# Nanobody design against a bacterial MIP18 family-like domain-containing protein

Target sequence: MKLREKIIQRLKEVIDPETLVDVVSMGLIKNLNVTEEGNVSLEFQPSSSVCPLALPLALDIENALKTLSEIRDLSVTIRDHQMAVELNRYLKKERE

Starting nanobody, numbered sequentially rather than by an antibody scheme: EVQLVESGGGLVQAGGSLRLSCVASGINVEDSVLAWYRQPPGNERDWVATIVVEFAFYADSVKGRFTVSRDNAKNTLYLQMNSLEPEDTATYYCWDYRRRIWGQGTLVTVSS

Computed backbone of the complex, before any changes:
Amino acid sequence: MKLREKIIQRLKEVIDPETLVDVVSMGLIKNLNVTEEGNVSLEFQPSSSVCPLALPLALDIENALKTLSEIRDLSVTIRDHQMAVELNRYLKKERE
Amino acid sequence: EVQLVESGGGLVQAGGSLRLSCVASGINVEDSVLAWYRQPPGNERDWVATIVVEFAFYADSVKGRFTVSRDNAKNTLYLQMNSLEPEDTATYYCWDYRRRIWGQGTLVTVSS
């Protein structure tokens, strides 16, 4: 099984523009789950509860993983952010 | 050929207002994640405001005084700055998140 490895490598291409370090190395990816059917879920924890780039980084994570054809369903959720409810609502709407 | 060109800077008295413009080419402002940063003389570049889809985010130091907005017809990002203080003196830069591209900057000087 290489899908989990492919996901991690692709996420290393997503760079936080303030630190210039990828989101994996910064520890911002939490609870990554990958099923044999290709159902993928993860939580994105921004570096602070007030991070102004939380939404664009979450979108970059989604877009990076959408390039992997082996992913059947993808769920990215923002956690521990003051606007998490609003931003997650937007992410859900964008998927539709 | 993506370019961001800021304008509207100048000298203004404390308490005054100024509107900065950032005209974009090679990208569509409507679909872009754009930000304003500023660099006070002799200091590091500081984040000011970000606009992404329907959301606007502001640094605490400018909340309630500055407003970021788009004019999609003119492909332009704006920063409306009200109640200006001498501490707002800086070169203001427009920044595109996707391309990591900066404009050349526009100088704002706030005098007492």
């Amino acid at each position: 099984m290489k899908l989990r490895e492919k996901i991690i490598q692709r996420l290393k291409e997503v760079i936080d523009p303030e630190t210039l370090v990828d989101v994996v190395s910064m520890g911002l990816i939490k609870n990554l789950n990958v099923t044999e059917e290709g159902n993928v879920s993860l939580e994105f924890q921004p570096s602070s509860s007030v991070c102004p780039l939380a939404l664009p980084l979450a979108l970059d994570i989604e877009n990076a993983l959408k390039t992997l054809s082996e992913i059947r369903d993808l769920s990215v959720t923002i956690r521990d952010h003051q606007m998490a409810v609003e931003l997650n609502r937007y992410l859900k709407k964008e998927r539709e | 050929e993506v370019q961001l060109v800021e304008s509207g800077g100048g000298l203004v008295q404390a308490g005054g207002s100024l509107r900065l413009s950032c005209v974009a080419s090679g990208i569509n402002v409507e679909d872009s994640v754009l930000a304003w940063y500023r660099q006070p003389p002799g200091n590091e570049r500081d984040w000011v405001a970000t606009i992404v889809v329907e959301f606007a985010f502001y640094a605490d130091s400018v909340k309630g005084r500055f407003t970021v907005s788009r004019d999609n017809a003119k492909n332009t990002l704006y920063l409306q700055m009200n109640s200006l203080e001498p501490e707002d003196t800086a070169t203001y830069y427009c920044w595109d998140y996707r391309r990591r591209i900066w404009g050349q900057g526009t100088l704002v000087t706030v005098s007492s």

Every structure and every change in binding described here is computed, not measured.

## Design 1: Y97R

Q: If the binder carries Y97R, is its binding to the target predicted to get stronger?

A: No, it is predicted to weaken. In the parent, the best design so far, Y97 in CDR3 packs against the target's P17, L53, P56 and D60 and hydrogen-bonds to D60. Arginine could in principle pair with that aspartate, but the variant finds no reliable pose. A flexible, charged chain probably cannot replace the ring's packing.

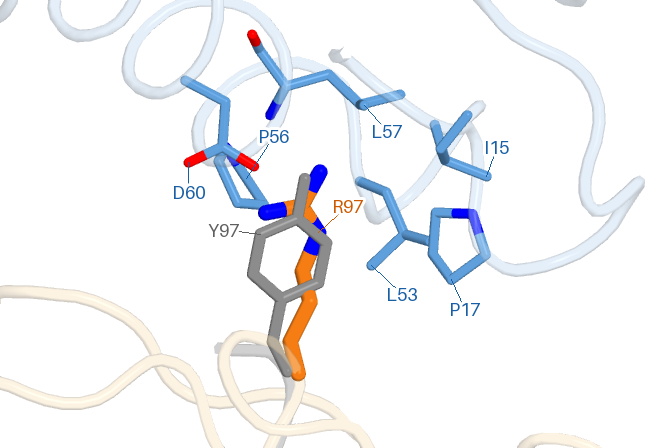
Y97R laid onto the parent's pose, with the old side chain in gray, the new one in orange, and target residues including P17, L53, P56 and D60 in blue. Dashes in these pictures mark polar contacts in a single prediction; the text counts only contacts that most of the models share.

## Design 2: V33A

Q: Does V33A make for a better or a worse binder?

A: A worse one, by prediction. The binder's V33, in CDR1, rests on P56 in a target helix. With alanine, the complex cannot be modelled with confidence. Removing valine's methyl branches may leave too little surface to cover the proline.

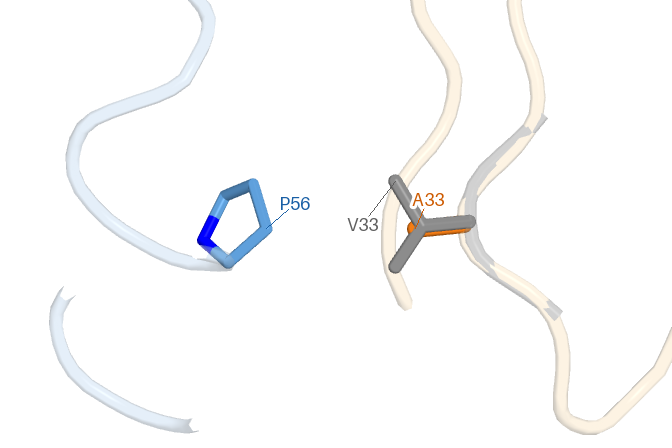
V33A laid onto the parent's pose, beside target P56.

## Design 3: R98F

Q: Is R98F expected to make this a weaker binder?

A: Yes, weaker binding is expected. R98 in the binder's CDR3 forms a salt bridge with target D60. Phenylalanine offers that carboxylate neither a charge nor a hydrogen-bond donor, and no dependable pose emerges. A wholly nonpolar group may be a poor neighbor for the acid.

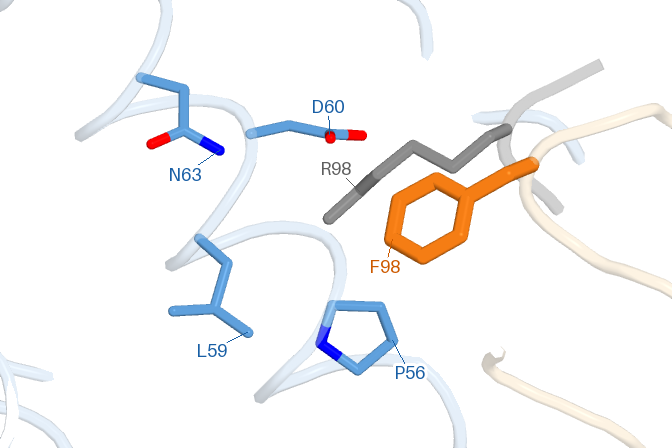
R98F near target P56, L59, D60 and N63.

## Design 4: F57L

Q: Does F57L improve predicted recognition of the target?

A: No, predicted recognition worsens. The binder's F57, in CDR2, lies against the target's loop residues P52 and M83. Leucine is also hydrophobic, yet the variant's placement is uncertain, which suggests that this patch needs the reach and flat face of the ring.

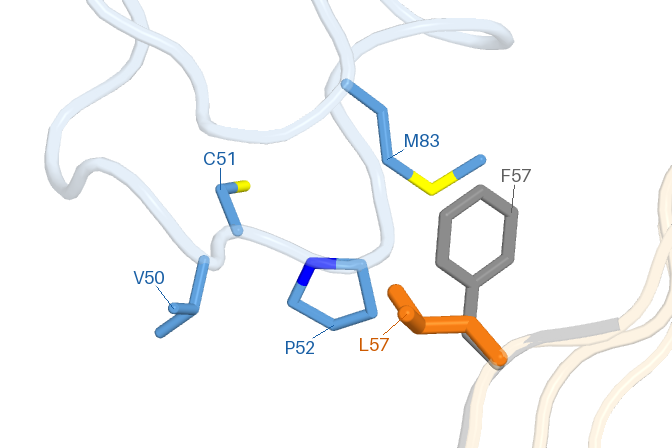
F57L laid onto the parent's pose, near target P52 and M83.

## Design 5: Y97K

Q: After Y97K, is the binder predicted to be worse than the parent?

A: Yes, it is predicted to bind worse. The binder gives up the tyrosine that spans target P17, L53, P56 and D60, and no convincing arrangement remains. As with arginine, a positive charge near D60 seems not to make up for the ring and its hydroxyl.

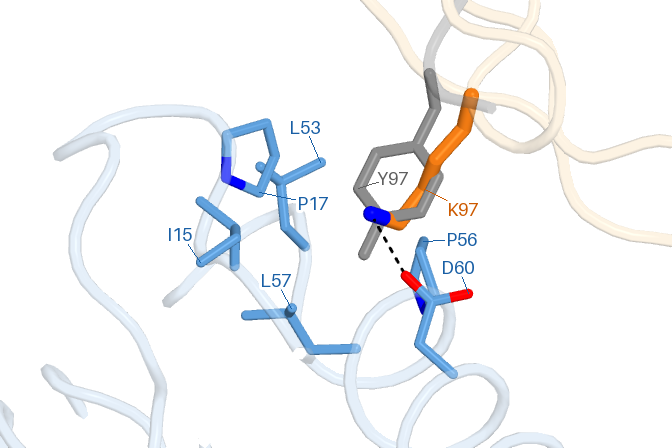
Y97K among target P17, L53, P56 and D60.

## Design 6: T50D

Q: Would T50D strengthen binding in the model?

A: No, modelled binding weakens instead. T50 in the binder's CDR2 only grazes target P52, and the aspartate variant has no trustworthy pose. Even a lightly used position can matter: a carboxylate beside a nonpolar proline would probably shed water without gaining a partner.

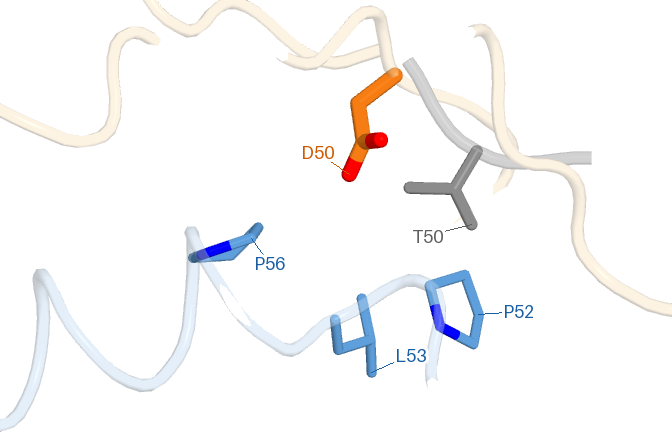
T50D near target P52, L53 and P56.

## Design 7: R98Y

Q: Does R98Y turn this into a better or a worse binder?

A: Neither; predicted binding stays comparable. The salt bridge to target D60 disappears and tyrosine only brushes that residue, while the binder's F55 gains contact with target E86. The salt bridge thus appears dispensable. Tyrosine's hydroxyl may suit this polar spot better than bare phenylalanine, though the contacts do not settle it. The parent keeps R98.

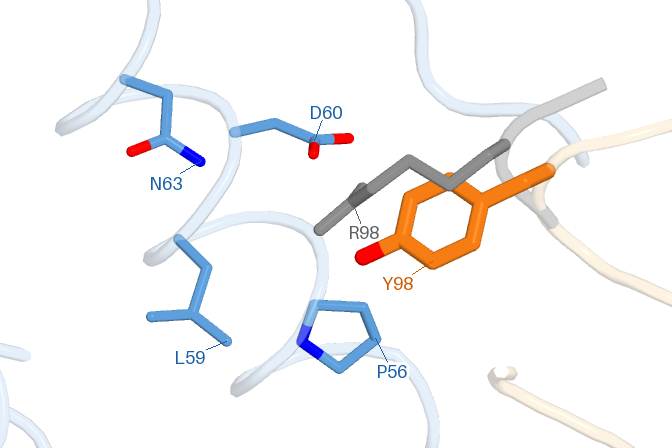
R98Y near target P56, L59, D60 and N63.

## Design 8: Y97E

Q: Does the prediction make Y97E a weaker binder?

A: Yes, a weaker one. Glutamate replaces the binder's ring against target P17, L53 and P56, and brings a negative charge where tyrosine hydrogen-bonds to D60. The model cannot settle on a pose. Repulsion may contribute, but positive charges also lose here, so the missing tyrosine is the likelier common cause.

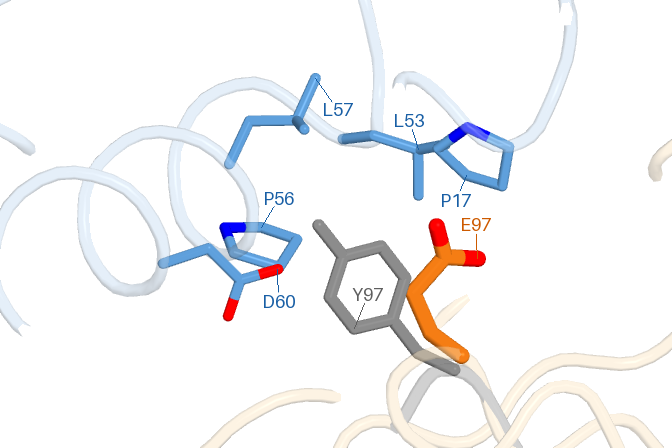
Y97E laid onto the parent's pose, among target P17, L53, P56 and D60.

## Design 9: T50V

Q: Does T50V confer better recognition of the target in the model?

A: Yes, modelled recognition improves. Where the binder's threonine hardly reaches target P52, valine packs against it. The two side chains are nearly the same shape, with a methyl replacing a hydroxyl, so the gain probably comes from offering the proline a fully nonpolar surface. This design becomes the parent.

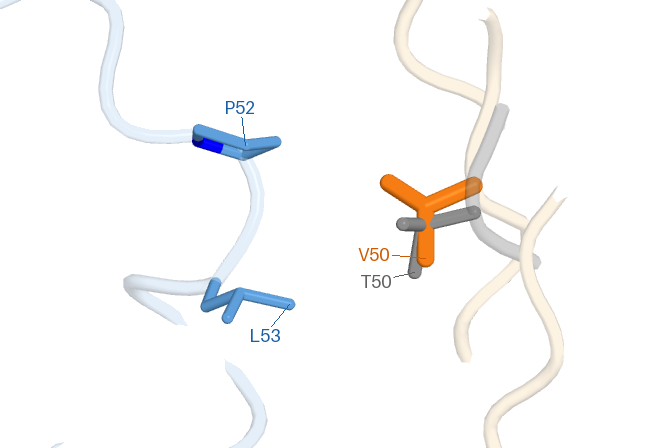
T50V beside target P52 and L53.

## Design 10: V52A

Q: With V52A, is the binder expected to do worse than the parent?

A: No, it is expected to bind far better. V52 in the binder's CDR2 packs against L55 and P56 on a target helix. Alanine touches them only lightly, but the binder's V50 now also reaches target L53. The smaller side chain may relieve crowding and let its neighbors seat more closely. The new parent carries T50V/V52A.

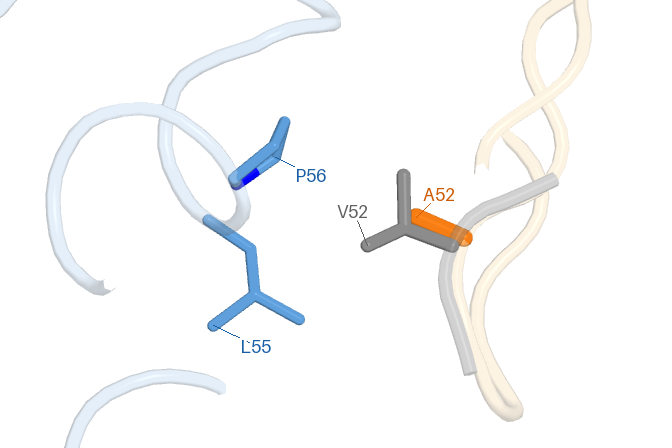
V52A beside target L55 and P56.

## Design 11: F57L

Q: If this parent carries F57L, does predicted binding get stronger?

A: No, it gets much weaker. The binder's F57 now contacts target L87 as well as P52 and M83, and leucine again leaves the pose unresolved. The improvements nearby apparently do not remove the need for this ring.

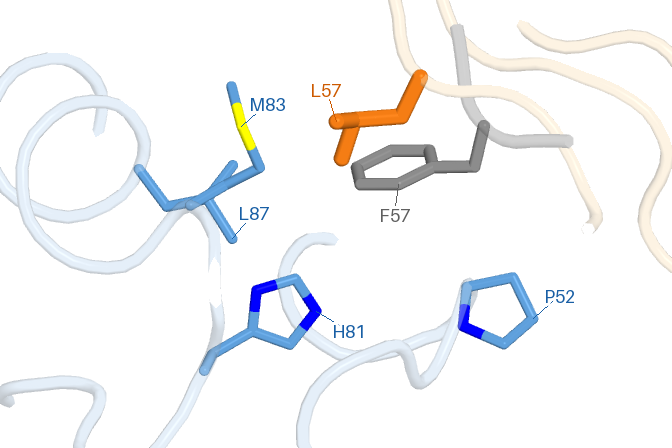
F57L near target P52, H81, M83 and L87.

## Design 12: V53L

Q: Is the binder better or worse with V53L?

A: Neither; it is predicted to bind comparably. Valine at this CDR2 position of the binder leans on Y90 in a target helix, and leucine does the same without finding a new partner. Extra aliphatic bulk seems tolerated but unrewarded, and the parent keeps V53.

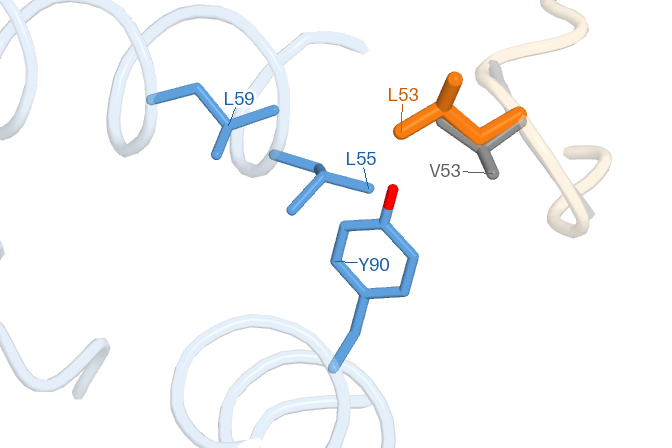
V53L near target L55, L59 and Y90.

## Design 13: F57W

Q: Is F57W predicted to weaken the binder?

A: Yes, by a large margin. Tryptophan keeps an aromatic surface where the binder's F57 meets target P52, M83 and L87, but no credible pose results. Its double ring may be too bulky. With leucine also losing, the site appears to select for phenylalanine's size and shape.

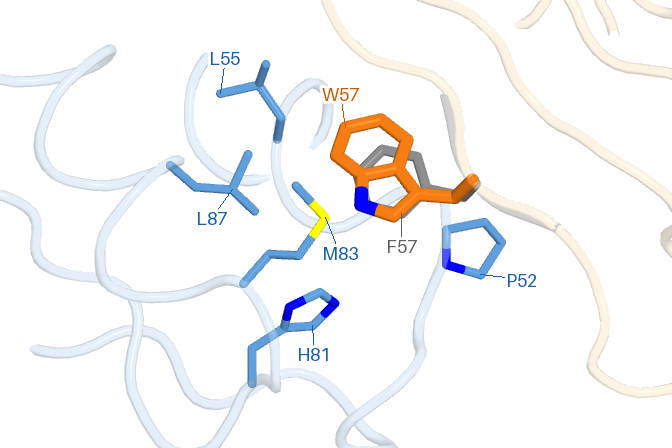
F57W laid onto the parent's pose, near target P52, L55, H81, M83 and L87.

## Design 14: V50T

Q: Does V50T improve computed recognition of the target?

A: No, computed recognition worsens sharply. The binder's V50 packs against target P52 and L53, and restoring threonine leaves the docking in doubt. A hydroxyl probably sits poorly against these nonpolar residues. This variant differs from the starting nanobody only by V52A, so the alanine's benefit seems to depend on valine at binder position 50.

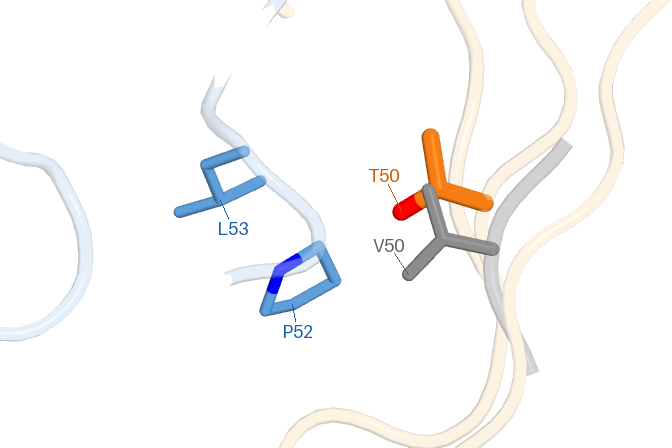
V50T beside target P52 and L53.

## Design 15: Y97M

Q: After Y97M, does the binder fare worse than the parent?

A: Yes, its predicted binding is far worse. Methionine is nonpolar enough for target P17, L53 and P56, but it has no ring and cannot donate tyrosine's hydrogen bond to D60. The variant cannot be placed reliably, suggesting that hydrophobicity alone is insufficient here.

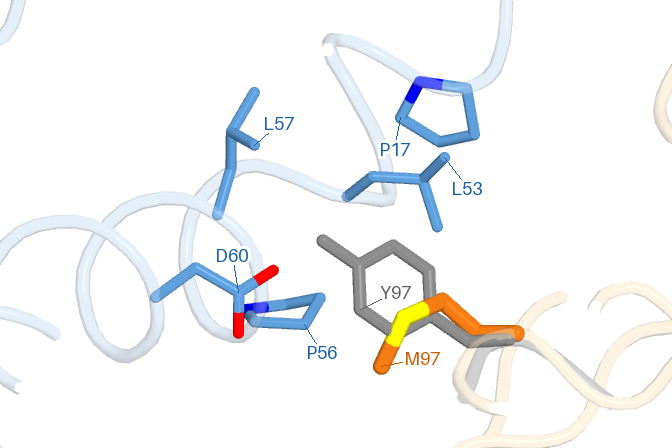
Y97M laid onto the parent's pose, among target P17, L53, P56 and D60.

## Design 16: V33S

Q: If the binder carries V33S, is binding expected to strengthen?

A: No, it is expected to weaken greatly. Serine is smaller and more polar than the binder valine that covers target P56, and no well-defined pose is found. Together with the alanine result, this points to a need for nonpolar bulk against the proline.

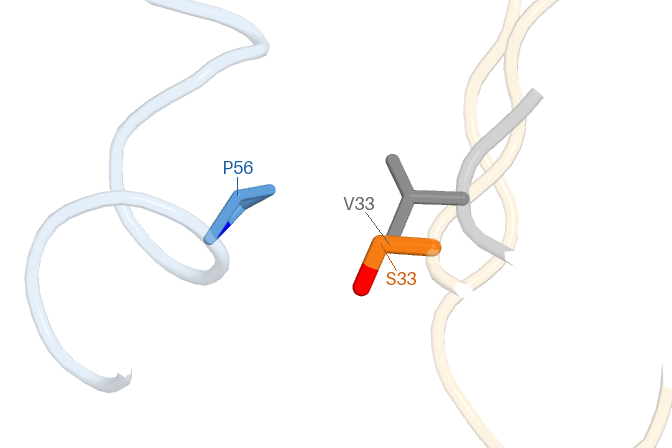
V33S beside target P56.

## Design 17: V53H

Q: Does V53H give a better or a worse binder?

A: A better one, according to the prediction. The binder's V53 contacts only target Y90, whereas histidine packs against L55, L59 and Y90 and hydrogen-bonds to Y90. Next door, the binder's E54 gains a salt bridge with target K93. A flat ring with polar nitrogens seems to supply what leucine does not. The parent now carries T50V/V52A/V53H.

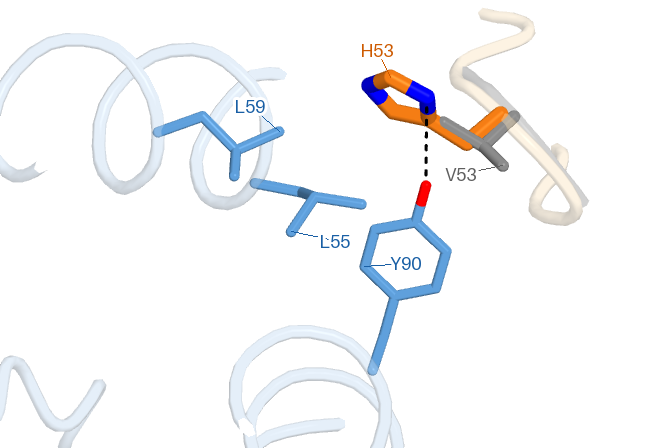
V53H near target L55, L59 and Y90.

## Design 18: W95Y

Q: Does W95Y make this a weaker binder in the model?

A: Yes, modelled binding is much weaker. W95 in the binder's CDR3 lies against the target's loop residues P17 and L53. With tyrosine, the binding geometry becomes uncertain, perhaps because a single ring cannot cover both residues as the broad indole does.

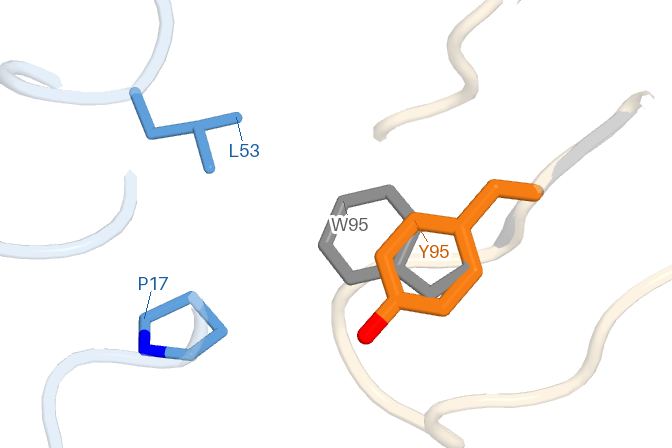
W95Y laid onto the parent's pose, beside target P17 and L53.

## Design 19: Y97W

Q: Does Y97W confer improved predicted recognition?

A: No, predicted recognition is far worse. Tryptophan preserves aromatic character where the binder's Y97 meets target P17, L53, P56 and D60, yet it yields no reliable complex. It is wider and holds its hydrogen-bond donor elsewhere, so it probably cannot reproduce both tyrosine's fit and its bond to D60.

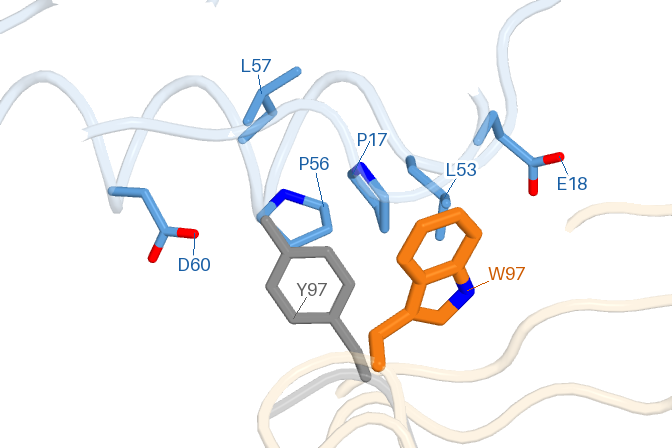
Y97W laid onto the parent's pose, among target P17, E18, L53, P56 and D60.

## The final design

The best design overall is design 17, carrying T50V/V52A/V53H, all in CDR2. It is predicted to bind far better than the starting nanobody, and its interface is modelled with confidence.

Final sequence: EVQLVESGGGLVQAGGSLRLSCVASGINVEDSVLAWYRQPPGNERDWVAVIAHEFAFYADSVKGRFTVSRDNAKNTLYLQMNSLEPEDTATYYCWDYRRRIWGQGTLVTVSS

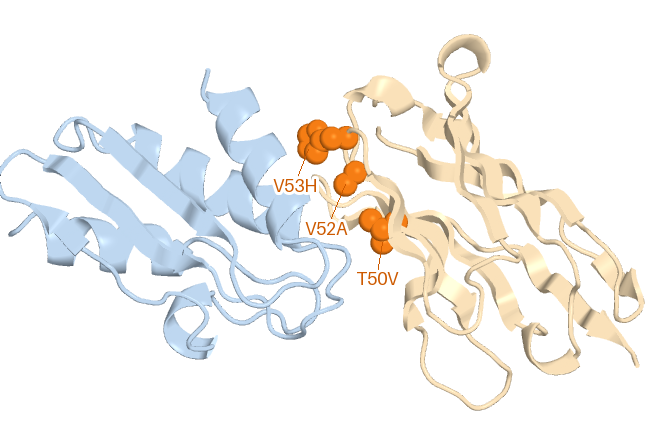
The whole final complex, with the target in pale blue, the binder in pale orange and the side chains changed by T50V/V52A/V53H as orange spheres.

## What this target wants from a binder

The predictions favor closely fitted nonpolar side chains over the target's prolines and leucines. The binder's Y97 covers P17, L53 and P56 while hydrogen-bonding to D60, W95 lies on P17 and L53, F57 on P52 and M83, and V33 on P56. Every replacement tried at these binder positions lowers predicted binding.

In CDR2, they favor valine at binder position 50 against target P52 and L53, paired with a small alanine at 52. At binder position 53 they favor histidine, which both packs and hydrogen-bonds with target Y90. The binder's R98 pairs with target D60, though tyrosine serves about equally well in the starting background.

Other modelled contacts are untested by mutation. The binder's F55 packs against target L55, M83, E86, L87 and Y90, its W47 against P52 and its R100 against P17. Its Y37 hydrogen-bonds to target E18, and its E54 pairs with target K93.

On the binder, the predictions argue against polar or charged side chains at 50, smaller ones at 33, phenylalanine at 98, and trading the rings at 57, 95 and 97 for flexible chains or rings of another size.